Side-chain substitutions in a minibinder against a NusB/RsmB/TIM44 domain-containing protein

The starting design is a helical minibinder of 73 residues. Its target is a NusB/RsmB/TIM44 domain-containing protein from an unclassified Asticcacaulis, and the sequence used may be a single domain of it. All structures and binding outcomes described here are computed, and none has been measured.

Target sequence: MPRLALARLSLTEMLADADANAESRAGLTADAQALILAETAATEAEIGRIIFGLLVMYEGFERRGEQVKTMVVAQWRHSLGGWPADVLHAAAQRWLNGPKAAFVPQPGDVLGLCEEIGGYRRALARKAARFLAATENQRSSR

Starting design: MSAIEKLKEIAKRLKNPSAELKEAIEEAEKAEGEEKYRVLMKILTLLENHGEGTDDAIDVVLMLLVEVKEESQ

Residues belong to the binder unless marked as the target's. The binder lays helices 3 and 4 against a target helix running through E115 to R130. In the middle, M41, L44, L62 and L65 cover a largely nonpolar patch made of target G119, Y120, A123 and L124, while T45 rests against target E115. Acidic residues line one side: E48 forms a salt bridge with target R122, D55 with target R126 and R130, and D59 with target R130. Further along helix 4, V66 and E70 meet A7 and R8 near the target's N-terminus.

Each candidate is compared with the parent sequence, meaning the best design so far, which is initially the starting design.

Candidate 1. E48L/L65K is expected to be a much weaker binder than the parent sequence. In the parent, E48 pairs with target R122 and L65 lies against target Y120. The candidate cannot be placed reliably on the target, so its contacts are unknown. Removing a salt bridge and bringing a charge to the nonpolar patch could each be costly, and the pair does not separate them.

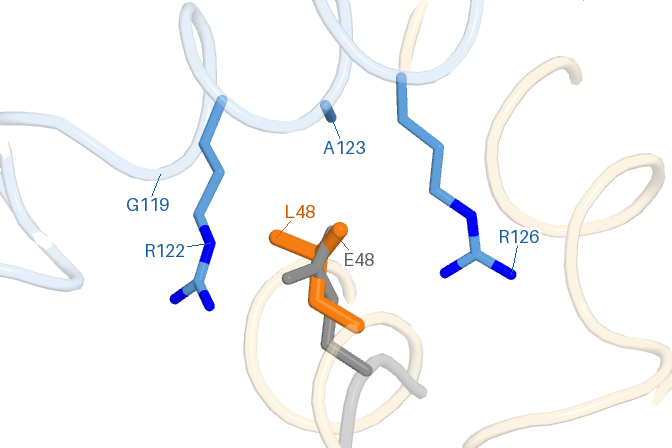
E48L is shown with the old side chain in gray, the new one in orange, and target G119, R122, A123 and R126 in blue. Dashes in these pictures mark polar contacts in a single prediction; the description keeps to bonds found in a majority of the models.

Candidate 2. With I58W/L62M, the prediction is a much weaker binder. I58 only grazes target A123 and R126, whereas L62 sits centrally among target Y120, A123, L124 and K127. No dependable bound arrangement emerges after the change. Tryptophan may be too large for its place, or flexible methionine may fill the central site less well than branched leucine.

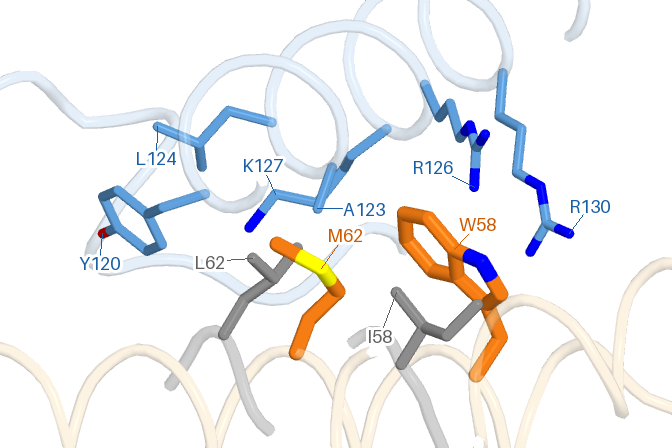
I58W and L62M are shown with target Y120, A123, L124, R126, K127 and R130.

Candidate 3. Y37W is expected to be a stronger binder. Y37, on helix 3, has no persistent contact with the target, but W37 reaches target Y120. The larger indole ring probably extends the nonpolar cover over this tyrosine, adding to what M41, L62 and L65 provide. This single substitution is carried forward into the parent sequence.

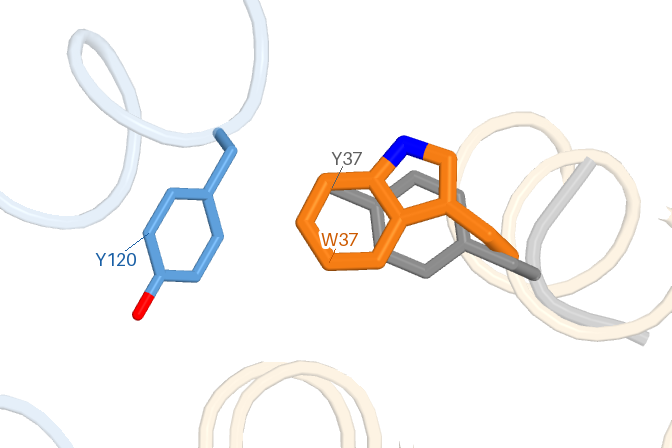
Y37W is shown beside target Y120.

Candidate 4. M41L/K69R gives what is expected to be a weaker binder. M41 lies across target G119 and Y120, while L41 contacts target E116 and Y120. R69 brushes target Y120, where K69 has no lasting contact, and E48 no longer sits close to the like-charged target E115. Glycine leaves a stretch of helix surface exposed, and unbranched methionine may lie along it better than leucine, although this pair does not isolate that effect.

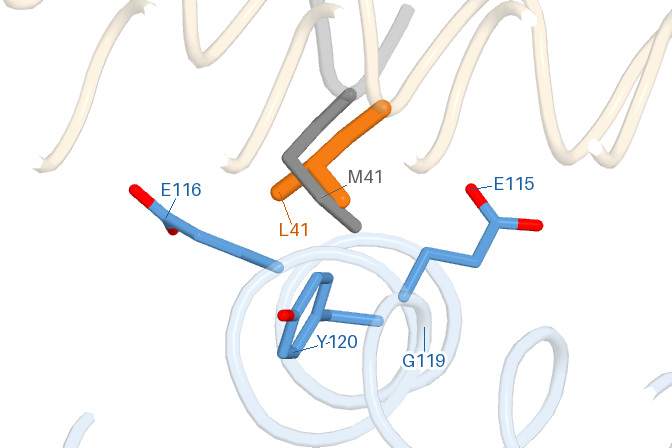
M41L is shown with target E115, E116, G119 and Y120.

Candidate 5. A weaker binder is predicted for E70W. Near the end of helix 4, E70 forms a salt bridge with target R8, and W70 gives that up to lean on target L4. The new nonpolar contact apparently does not repay the lost charge pairing at this edge of the interface.

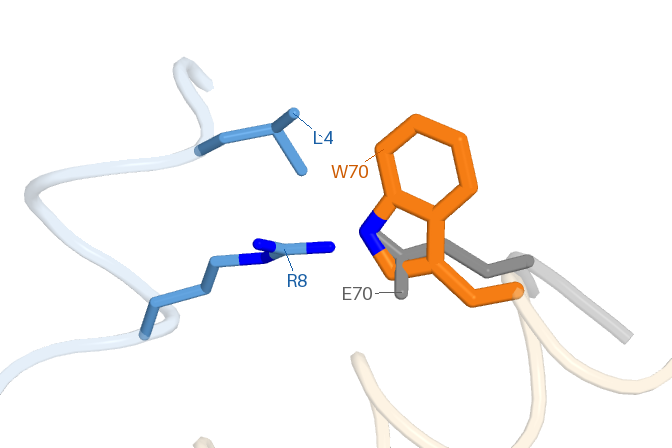
E70W is shown with target L4 and R8.

Candidate 6. M41H/M63A is expected to be a much weaker binder. H41 retains contact with target G119 and Y120, and also rests against target E116 and hydrogen-bonds to its backbone. Position 63 skims target A7 and R8 as either methionine or alanine, and E48 again loses its proximity to target E115. These contacts do not explain so large a decline. One possibility is that partly burying a polar imidazole costs more than its hydrogen bond returns.

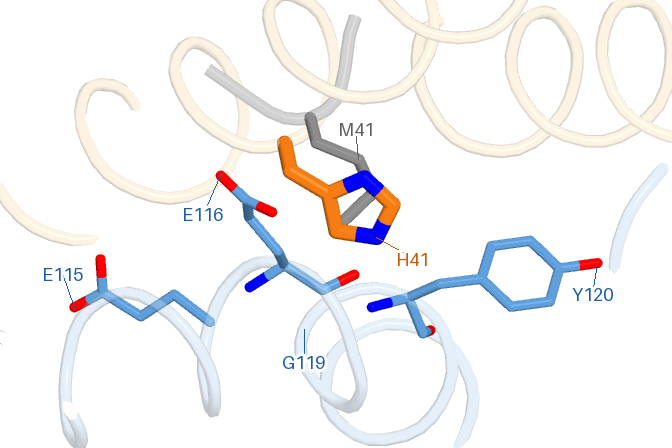
M41H is shown with target E115, E116, G119 and Y120.

Candidate 7. For L65M/V66A, the expectation is a stronger binder. M65 lies against target Y120 as L65 does. V66 touches target A7 and R8, while the smaller A66 touches only A7. Methionine may adapt better to the aromatic ring, or alanine, which favors helices, may let helix 4 settle more comfortably. The repulsive approach of E48 to target E115 also disappears, but it does so in candidates 4 and 6 too, so that alone does not ensure a gain. Both substitutions join W37 in the parent sequence.

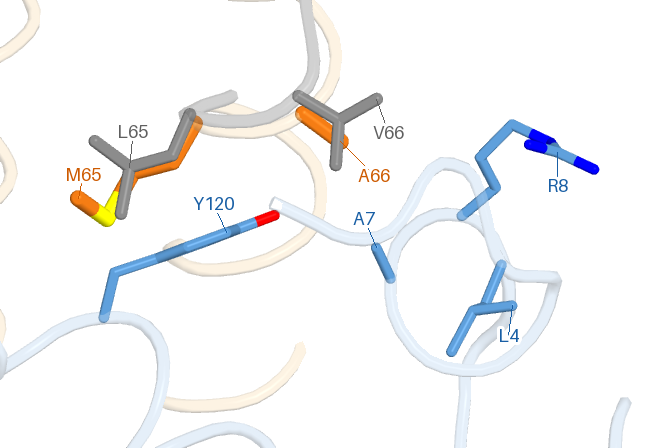
L65M and V66A are shown with target L4, A7, R8 and Y120.

Candidate 8. L44F/E48P is predicted to be a much weaker binder. F44 meets target A123 just as L44 does, so the added bulk finds no new partner. In this parent E48 bridges to target R122 and R126, whereas P48 has no sustained contact. Proline also lacks the backbone NH needed for helical hydrogen bonding and may distort helix 3. That makes it a likely contributor, though crowding by phenylalanine cannot be excluded.

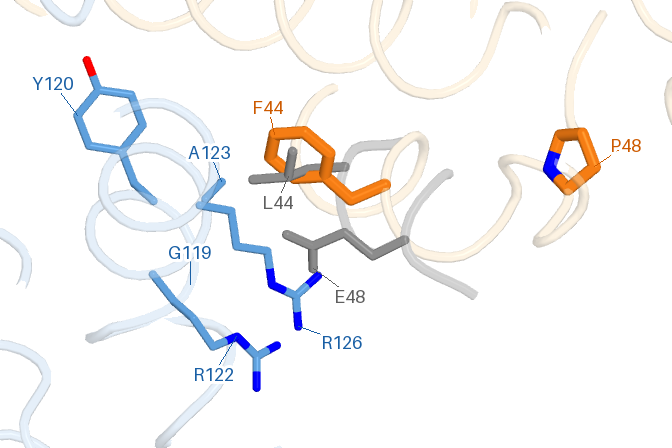
L44F and E48P are shown with target G119, Y120, R122, A123 and R126.

Candidate 9. A much weaker binder is expected from L62A/E70A. The close fit of L62 against target Y120, A123, L124 and K127 dwindles to glancing contacts between A62 and target A7, Y120, A123 and L124. Position 70 only grazes target R8, both before and after. Elsewhere, L44 gains target G119, I58 gains target A123 and D55 bridges to target R126, while M41 loses target Y120. This looks like an interface shifting around an underfilled center, which points toward L62A without isolating it.

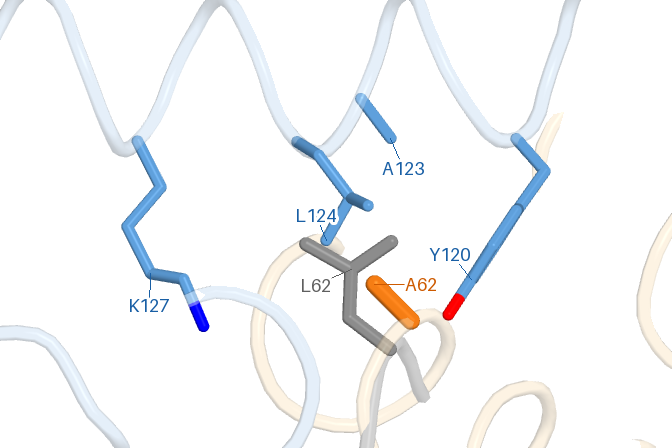
L62A is shown with target Y120, A123, L124 and K127.

Candidate 10. M41F/L62Y is expected to be a much weaker binder. The methionine over target G119 and Y120 and the central leucine both become rigid aromatics, and the modelling finds no convincing complex. With so little side chain on target G119 and A123, the helices probably approach closely and may leave too little room for these rings.

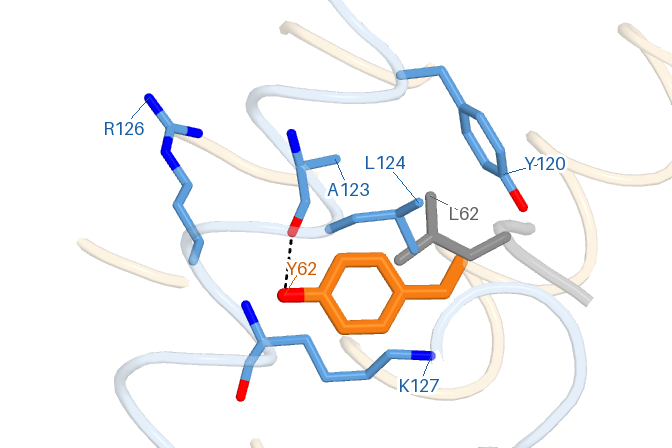
L62Y is shown with target Y120, A123, L124, R126 and K127.

Candidate 11. The prediction for L44M/L62D is a much weaker binder. Both parent leucines contact target A123, and the position of the candidate on the target is uncertain. Aspartate at 62 would bring a charge against target Y120 and L124, a desolvation cost that nearby target K127 may not offset. The effect of the milder L44M cannot be judged separately.

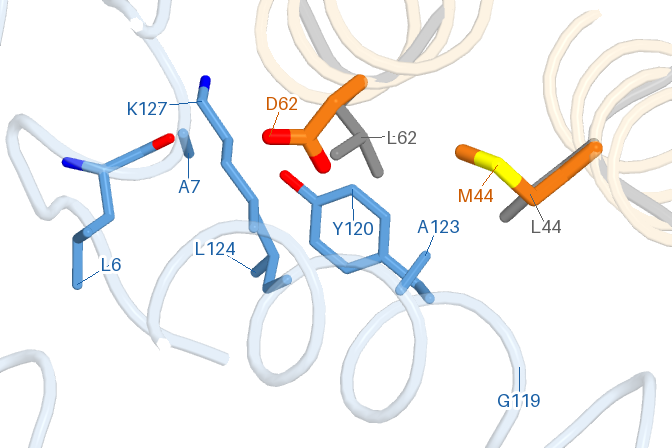
L44M and L62D, laid onto the earlier design's pose, are shown with target L6, A7, G119, Y120, A123, L124 and K127.

Candidate 12. D59Y yields what is expected to be a much weaker binder. D59 lies against target K127 and forms a salt bridge with target R130. Y59 keeps the lysine contact and reaches target L11, but offers only a hydrogen bond to the arginine. D55 also stops nestling against target R130, and L62 loses target K127. This basic region seems to prefer a compact carboxylate, with the bulky ring disturbing neighboring contacts as well as removing the charge.

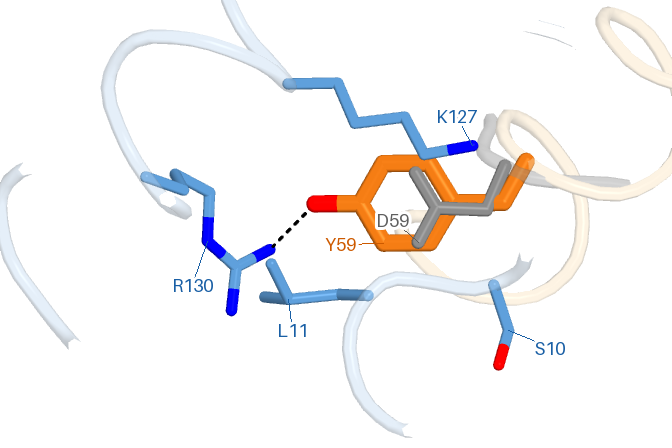
D59Y is shown with target S10, L11, K127 and R130.

Candidate 13. M65S/A66V is expected to be a weaker binder. S65 still contacts target Y120, and the restored V66 touches target R8 and Y120 as well as A7. Helix 3 gains contacts too: W37 hydrogen-bonds to the backbone of target E116, R38 rests against that residue, and T45 meets target E115. These additions do not account for the outcome. Small, polar serine may cover the tyrosine poorly, or valine may undo a benefit of alanine.

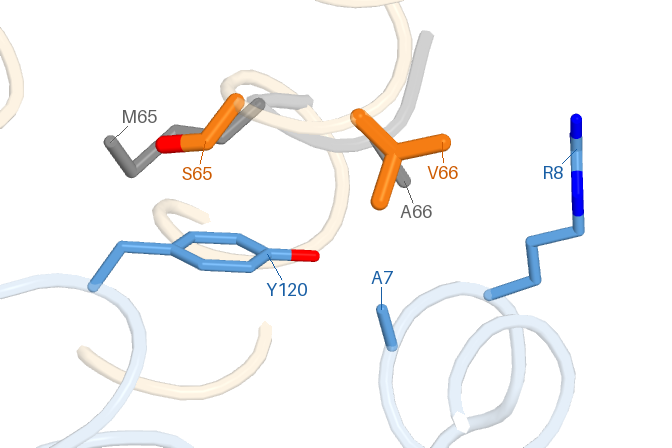
M65S and A66V are shown with target A7, R8 and Y120.

Candidate 14. With E48F/D59S, a weaker binder is expected. F48 spreads over target R122, A123 and R126 in place of the glutamate's salt bridges. S59 hydrogen-bonds to target K127 but lacks the bridge to target R130. D55 picks up a salt bridge with target R126 and a backbone hydrogen bond to target R130, and T45 meets target E115. These gains apparently fall short of replacing the acids that faced this positively charged surface.

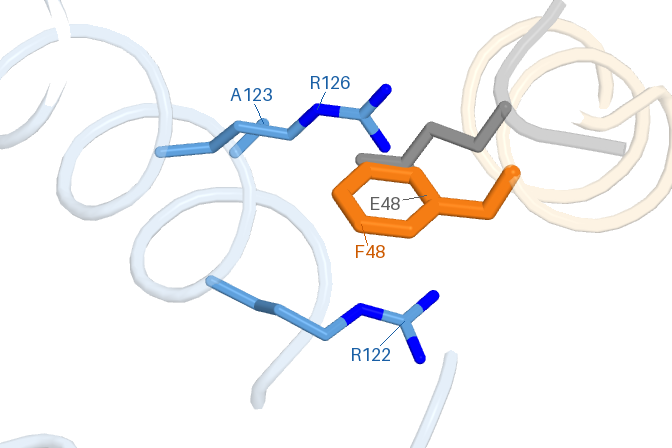
E48F is shown with target R122, A123 and R126.

Candidate 15. M63A/L64M is expected to be a stronger binder. M63 makes only glancing contact with target A7, R8, L9 and S10. A63 sits against target R8 and forms a backbone-to-backbone hydrogen bond with target A7, while A66 loses its contact with A7. The shorter side chain may let the backbones approach. However, M63A produces no such bond in candidate 6, so context seems to matter. Position 64 has no regular target contact as either residue, but could act through the binder's own packing. Both substitutions pass into the parent sequence.

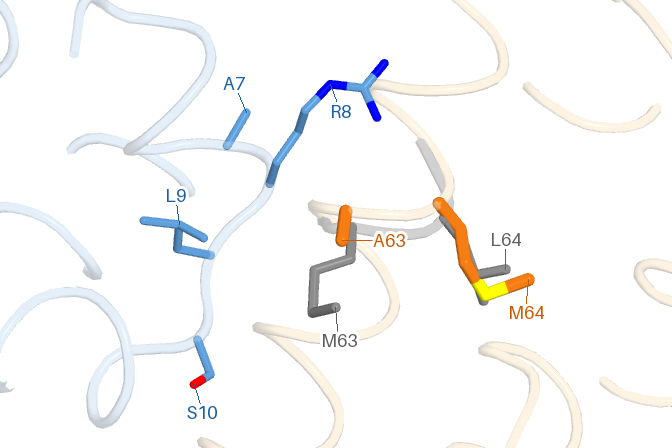
M63A and L64M are shown with target A7, R8, L9 and S10.

Candidate 16. M41H/A63W is predicted to be a weaker binder. H41 leaves target G119 and Y120, turning to target E116 and hydrogen-bonding to the backbone of target E115. W63 preserves both the backbone bond to target A7 and the contact with target R8, so that bond does not require a small side chain. Together with candidate 6, this suggests that histidine is a poor replacement for M41, although neither candidate tests it alone.

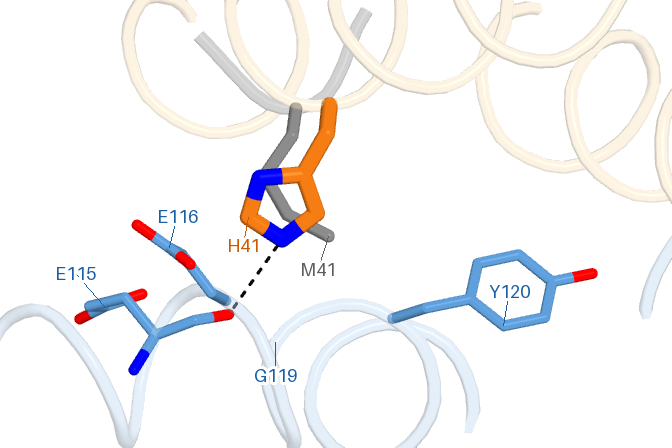
M41H is shown with target E115, E116, G119 and Y120.

Candidate 17. K69R is expected to bind about as strongly as the parent sequence. R69 lies against target Y120, which K69 only brushes, but the salt bridge between E70 and target R8 is lost. The gain and loss may cancel, and the parent is retained. The result also hints that M41L causes the decline in candidate 4, although the parent differs.

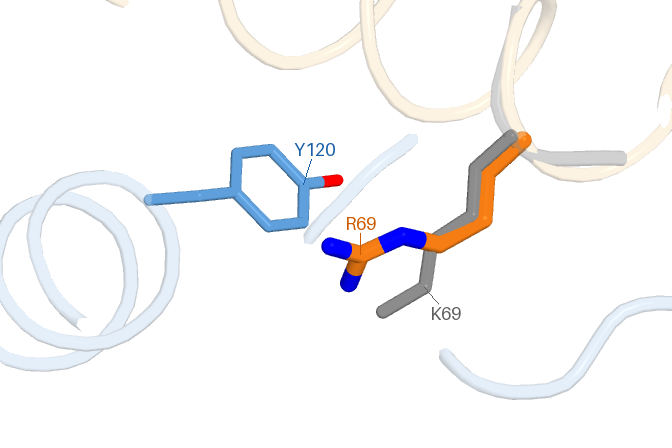
K69R is shown beside target Y120.

The best design overall is candidate 15, which carries Y37W/M63A/L64M/L65M/V66A relative to the start. It is expected to be a much stronger binder than the starting design, and its interface is predicted with confidence.

Final design: MSAIEKLKEIAKRLKNPSAELKEAIEEAEKAEGEEKWRVLMKILTLLENHGEGTDDAIDVVLAMMAEVKEESQ

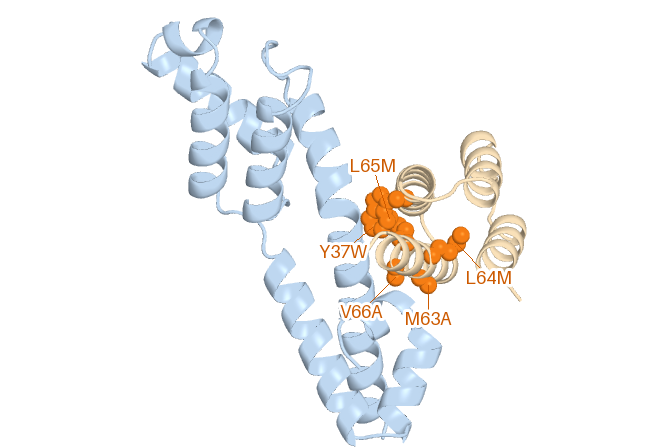
The whole final complex is shown with the target in pale blue, the binder in pale orange, and side chains that differ from the start as orange spheres.

For this target, the predictions favor a closely fitted nonpolar center. L62 sits among target Y120, A123, L124 and K127, with L44 against target A123 and M41 across target G119 and Y120. W37 and M65 complete the cover of target Y120, and tryptophan at 37 is the only gain traced to a single substitution. Every candidate that replaces L62 or M41 is predicted to be weaker, though each also carries a second change.

Around that center, the predictions favor acids facing the target's arginines. D55 and D59 pair with target R130, with D59 also contacting target S10, K127 and the backbone of L11, and E70 pairs with target R8. E48 appears worth keeping, although its salt bridges are not a steady feature of the final model. Alanine is favored at 63, where the backbone bonds to target A7, and at 66, each as part of a paired change.

The predictions argue against shrinking, enlarging or charging position 62, placing polar residues at 41 or 65, putting proline in helix 3, and exchanging the acids for aromatic rings. Added contacts alone are a poor guide, since several candidates gain them and are still expected to be weaker binders.